Researcher: A tryptophan sits amid the helices of this site, on a DUF2294 family protein from Cyanobacteriota. The binder is a 64-residue, three-helix minibinder.

Target: MTLSNPDLFNLERQIARTIQDFYDRLLGVSQSQVSCHLSNQILTIVIENSISIPEKLTLTSRESNAVLRWRSQLETAIQSQIRSAIEAKLKVPVLDVLIDTNLQAQRTGLILILESIPTALTNPT

Starting binder: SSSSSALSAADDALLRRVARAHLREHPDDFEEYRRELEDYVRAHPGPEARAYRRTLRILEEVRA

Predicted complex (target, then binder):
């Protein structure tokens, strides 16, 4: 079995753009850099600069539960949107979405566990 | 070009749902966030604050 590097690369870039767009539209994060890697049944996504400007300003002045709580509730709500978008692109069910944000590093990580290896990436064209 | 950069009705509905839940569950946090966002938006009238103005509008509508 051989996955096509250009097809995989294109798919990973499409996913990265989808995630970047969610964060731009819903969290106001306009300058993020998203990397995405699909290996077998595990999709790893890293969002650099994942913290909005109002969130950064609040964090530098004092730690604020309001900013963290809003972000947490919003991220939880958009998880189902992310799951649906990924399932649509990969044509396989997503079993789990794990998400965590390191506020000091301004970095968000997502790990998605897939039910199977996406058939669009297997040998048959 | 990114057609999904424009806020859709579905995006607004999601934000309203989150905002209502947030106000119900954490009313003090809701008001503090709304105030922080209001201060930022007033200080930044340009297009870079568009998403934050949209969010502030939704928070104000839900609070009313």
């Amino acid at each position: 079995m051989t996955l096509s590097n250009p097809d995989l690369f294109n798919l990973e870039r499409q996913i990265a753009r989808t995630i970047q767009d969610f964060y731009d539209r819903l969290l106001g994060v306009s300058q993020s850099q998203v990397s995405c890697h699909l290996s077998n049944q595990i999709l790893t996504i890293v969002i650099e600069n994942s913290i909005s400007i109002p969130e950064k300003l609040t964090l530098t002045s004092r730690e604020s539960n309001a900013v963290l709580r809003w972000r947490s509730q919003l991220e939880t709500a958009i998880q189902s949107q992310i799951r649906s978008a990924i399932e649509a692109k990969l044509k396989v069910p997503v079993l789990d979405v794990l998400i965590d944000t390191n506020l000091q590093a301004q970095r968000t990580g997502l790990i998605l566990i897939l039910e199977s290896i996406p058939t669009a990436l297997t040998n048959p064209t | 070009s990114s057609s999904s950069s424009a806020l859709s009705a579905a995006d607004d509905a999601l934000l309203r749902r989150v905002a209502r839940a947030h106000l119900r569950e954490h009313p003090d946090d809701f008001e503090e966030y709304r105030r922080e966002l209001e201060d930022y938006v007033r200080a930044h009238p340009g297009p870079e604050a568009r998403a934050y103005r949209r969010t502030l509008r939704i928070l104000e509508e839900v609070r009313a």

How do they meet?

Modeller: Structures and outcomes here are all computed from predicted interfaces, not measured. The tryptophan is target W70, touched by all three binder helices. The first helix runs from target R25 and L26 past Q73 and L74, the second covers A66 and P54, and the third reaches the backbone near G28. This design is our initial reference.

Researcher: What happens with binder substitutions D11R, L14V, Y40W and R54K?

Modeller: Predicted binding is greatly reduced, and no reliable pose emerges. D11 forms a salt bridge with target R25, so an arginine there might be repelled. L14 normally meets target I78 and Q81, Y40 covers P54, and R54 hydrogen-bonds to the R25 backbone. Any of these changes could be responsible.

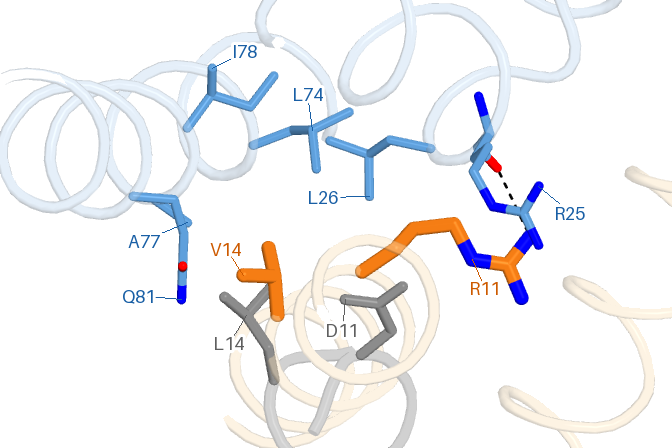
L14V and D11R near target R25, L26 and I78, with old side chains gray, new ones orange and target residues blue. These views use one predicted model apiece and draw its polar contacts as dashes; the discussion ignores those that don't recur across predictions.

Researcher: And V18A, H26S, Y33F and Y52F?

Modeller: That design comes out far behind in the prediction. Without their hydroxyls, F33 loses the hydrogen bond to target W70, and F52 those to the backbone of target G28 and I53. S26 only grazes target R69, while A18 keeps valine's partners. The thinner contacts may explain the drop.

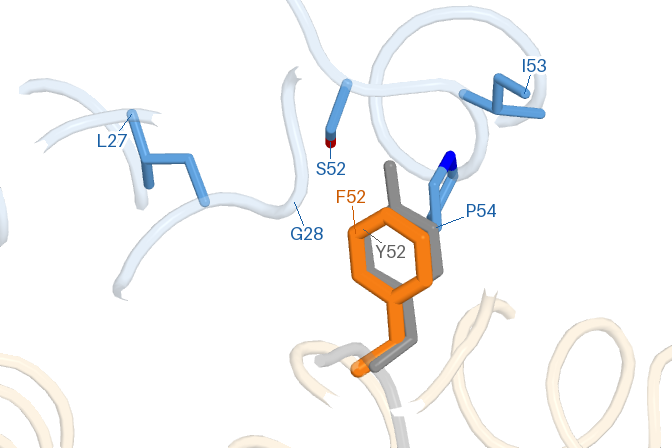
Y52F beside target G28, I53 and P54.

Researcher: What about A19E, Y40F, Y52L and T55S?

Modeller: Predicted affinity decreases sharply, leaving no dependable pose. A19 lies against target W70, where a charged glutamate may fit poorly. Y40 and Y52, both beside target P54, lose their hydroxyls, and T55, which only brushes W70, shrinks. The effects cannot be separated.

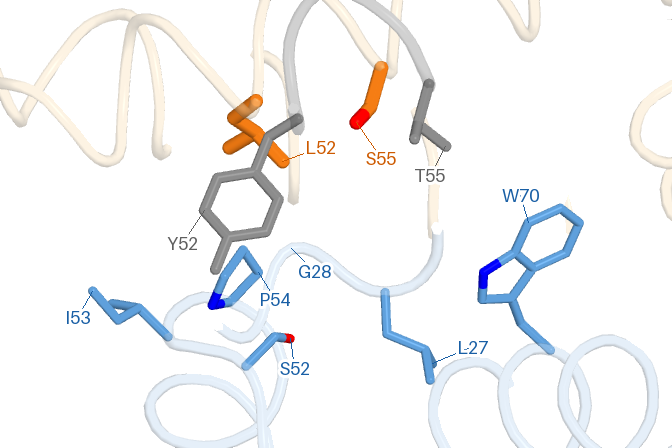
Y52L and T55S, laid onto the earlier pose, with target G28, P54 and W70.

Researcher: How do A21R, H22L, E32I and Y52D fare?

Modeller: Predicted binding is improved, and this becomes the reference. L22 keeps histidine's contacts with target R69 and W70 but gives up its hydrogen bond to Q73, which the longer R21 now bonds to. I32 trades a hydrogen bond to target S64 for contact with E63, still touching A66. D52 retains only target P54. More nonpolar surface near W70 and A66 plausibly helps, though no substitution is isolated.

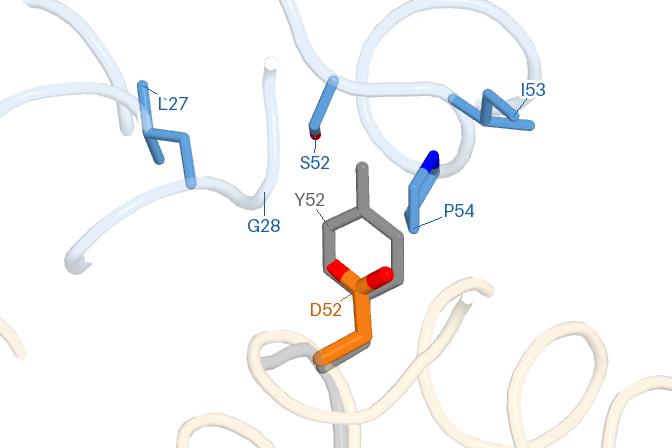
Y52D with target G28, S52, I53 and P54.

Researcher: And D52V alone?

Modeller: The design falls far behind in the prediction. Aspartate rests against target P54, whereas valine only skims I53, P54 and L57, and binder Y40 loses P54 as well. Valine's branching may sit badly in this helix, but the contacts hardly explain so large a drop.

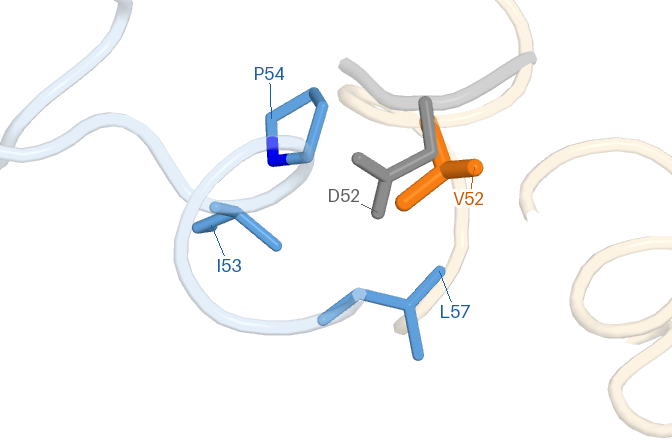
D52V near target I53, P54 and L57, with the old binder laid onto the new pose.

Researcher: What do L14A, R17K, E25F and T55I do?

Modeller: They greatly reduce predicted binding. L14 spans target L26, A77, I78 and Q81, while alanine reaches only A77, probably leaving a gap. F25 cannot make glutamate's hydrogen bond to target Q73. K17 loses a marginal contact, and I55 still meets target W70. Binder R54 also lets go of the target's R25 and L26 backbone.

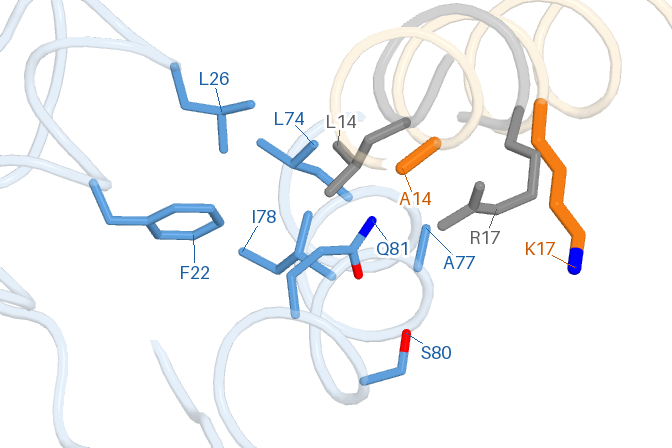
L14A and R17K facing target L26, A77, I78 and Q81.

Researcher: What of L7R, H26F, D29K and Y33L?

Modeller: Predicted affinity drops steeply, with no trustworthy pose. In the reference, L7 touches target R25, H26 hydrogen-bonds to target R69, and D29 forms a salt bridge with it. R7 and K29 would put positive charges beside those arginines, and Y33L removes a ring from target W70. Each is a plausible cost.

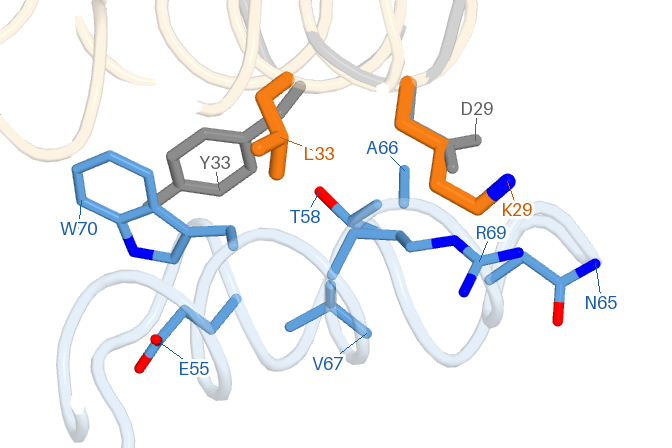
Y33L and D29K, laid onto the earlier pose, with target A66, R69 and W70.

Researcher: And L15R by itself?

Modeller: It comes out far behind in the prediction. Leucine sits between target L26 and W70. Arginine keeps L26 and hydrogen-bonds to the target's R25 backbone, but leaves W70, and binder R54 loses its backbone bonds. This nonpolar spot seems ill suited to a long, charged side chain.

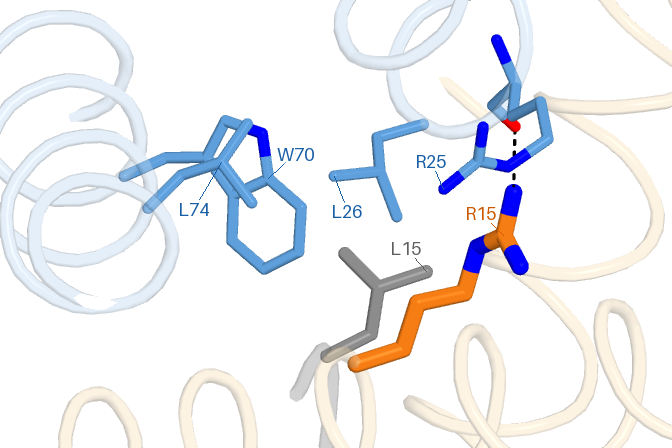
L15R among target R25, L26, W70 and L74.

Researcher: How about L15I, Y33K, E36K and R50Y?

Modeller: Predicted binding is much reduced, and the pose is uncertain. Isoleucine moves the branch point of a residue touching target L26 and W70, while K33 puts a charge where a ring meets W70. E36, beside target T58, reverses charge, and R50 has no stable contact to lose. No single cause can be assigned.

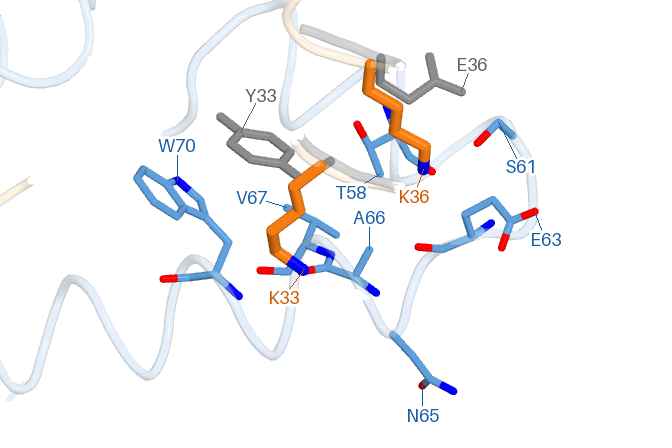
Y33K and E36K, laid onto the earlier pose, near target T58 and W70.

Researcher: What does L22F do?

Modeller: Predicted binding is essentially unchanged, so the reference stays. Phenylalanine meets target R69 and W70 just as leucine does, suggesting that either nonpolar shape fits. Binder Y33 loses its hydrogen bond to W70 without evident net cost.

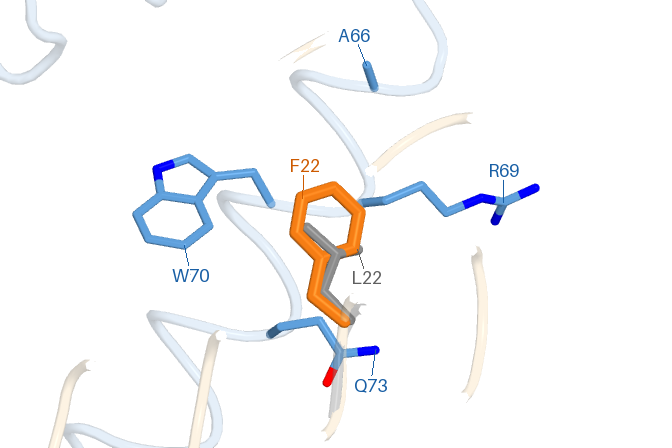
L22F beside target R69, W70 and Q73.

Researcher: And R17M, Y33K, E36L and A51E?

Modeller: Predicted affinity decreases greatly. K33 still touches target W70 but loses tyrosine's hydrogen bond and its contact with target E55. M17 stays peripheral, and L36 keeps target T58. E51 presses against target R25 and G28, while binder R54 loses its bond to the L26 backbone. Losing the ring or crowding that backbone could each matter.

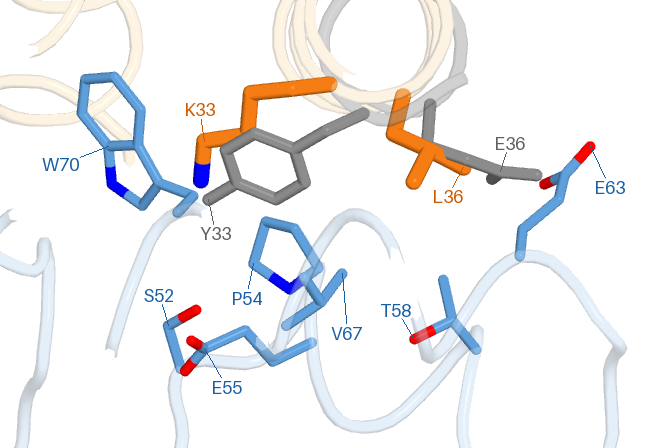
Y33K and E36L with target E55, T58 and W70.

Researcher: What happens with L15Y?

Modeller: This design lands far behind in the prediction. Tyrosine keeps target L26 and W70, adds L74, and hydrogen-bonds to the L26 backbone. However, binder L14 loses L26 and binder Y33 loses target E55. The bigger side chain may displace its neighbours. As with arginine, a new hydrogen bond does not compensate for replacing leucine.

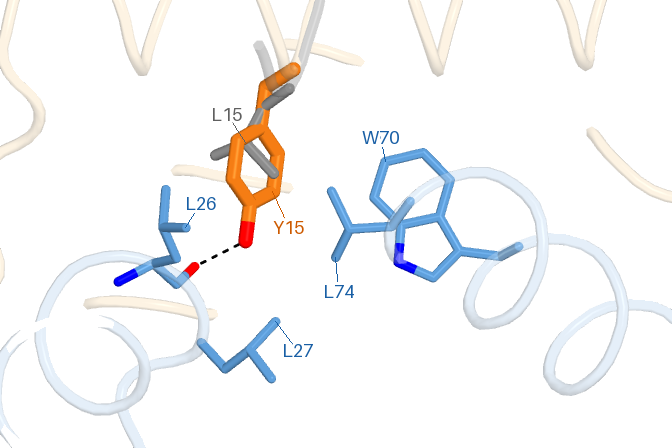
L15Y among target L26, W70 and L74.

Researcher: And L59F?

Modeller: Predicted affinity increases, making this the reference. Leucine scarcely reaches target W70, while phenylalanine rests against it, probably filling space beside the indole ring. Binder Y33 gains target P54 and binder E36 gains L57. The gain comes despite Y33 losing its hydrogen bond to W70 and some contacts loosening at binder L14 and L15.

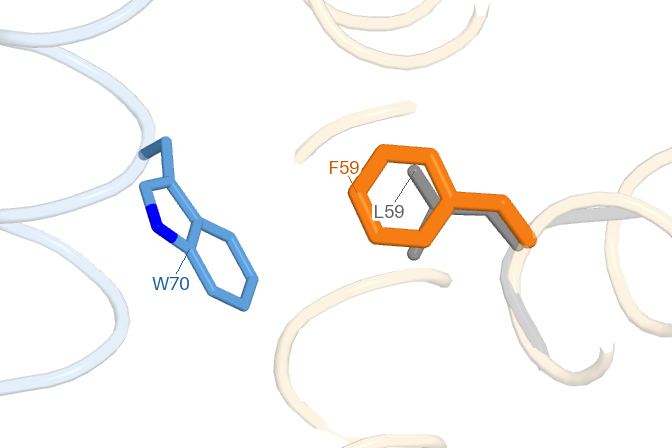
L59F next to target W70.

Researcher: What about D11V, D12R, R17E and V18A?

Modeller: The design comes out ahead in the prediction and becomes the reference. V11 gives up the salt bridge to target R25 but nestles against F22, R25 and L26. Binder S4 and S8 now hydrogen-bond to R25, and L14 reaches F22. E17 meets target A77, A18 keeps W70, Q73 and L74, and R12 has no lasting contact. Better coverage of the nonpolar patch is a likely reason, though the credit cannot be divided.

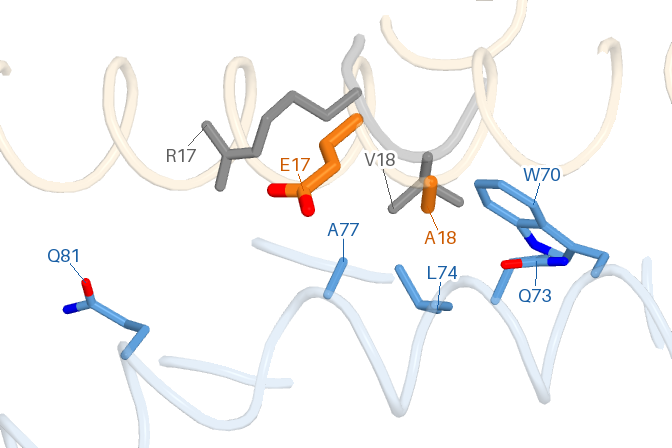
V18A and R17E along target W70, Q73, L74 and A77.

Researcher: How do V11D, A18V, L22H and I32E compare?

Modeller: Predicted binding is reduced. All four restore starting residues. D11 leaves target F22, R25 and L26 for a hydrogen bond to Q81, and the binder serines release R25. H22 bonds to target Q73, E32 bonds to S61 and S64, and V18 keeps the same partners. The new polar contacts apparently fail to repay what is lost.

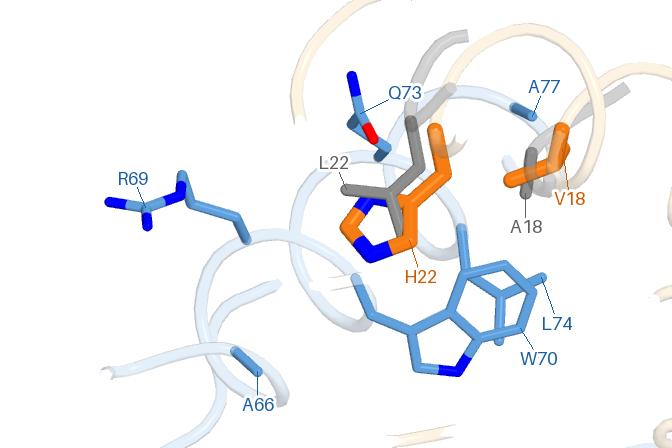
A18V and L22H near target R69, W70 and Q73.

Researcher: And A10Y, D29S, Y33N and Y40R?

Modeller: Predicted affinity falls a long way, and no convincing pose remains. Serine cannot keep D29's salt bridge to target R69. Asparagine is probably too small to span target P54, E55, T58 and W70 as Y33 does. R40 brings charge to nonpolar target I53 and P54, and Y10 adds bulk near Q81. Their individual costs are unknown.

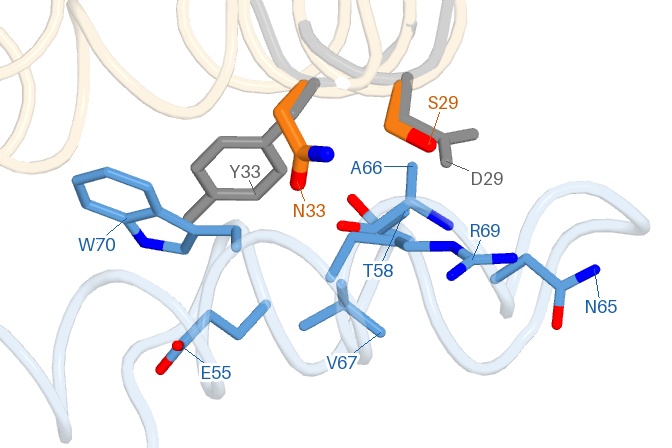
Y33N and D29S, laid onto the earlier pose, with target T58, R69 and W70.

Researcher: Which design is best overall?

Modeller: The one carrying D11V, D12R, R17E, V18A, A21R, H22L, E32I, Y52D and L59F. It comes out far ahead of the start in the prediction, with a confidently modelled interface.

Final binder: SSSSSALSAAVRALLREAARRLLREHPDDFEIYRRELEDYVRAHPGPEARADRRTLRIFEEVRA

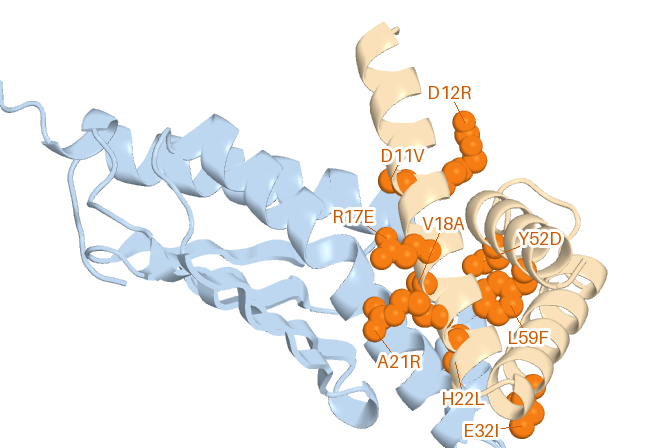
The final complex, with the target pale blue, the binder pale orange and side chains that differ from the start as orange spheres.

Researcher: So what does this target want from a binder?

Modeller: The predictions favor nonpolar side chains around target W70 and the F22 and L26 patch. Single substitutions give the firmest evidence: phenylalanine at binder position 59, leucine rather than arginine or tyrosine at 15, leucine or phenylalanine at 22, and aspartate over valine at 52.

Grouped substitutions suggest V11 and L14 for the patch, I32 near target A66, and Y33 and Y40 over P54. Around that core, they favor polar partners: binder D29 for target R69, R21 and E25 for Q73, and R54 for the R25 and L26 backbone. They argue against positive charges facing the target's arginines, shrinking L14, replacing Y33, and trading well-fitted nonpolar contact for extra hydrogen bonds.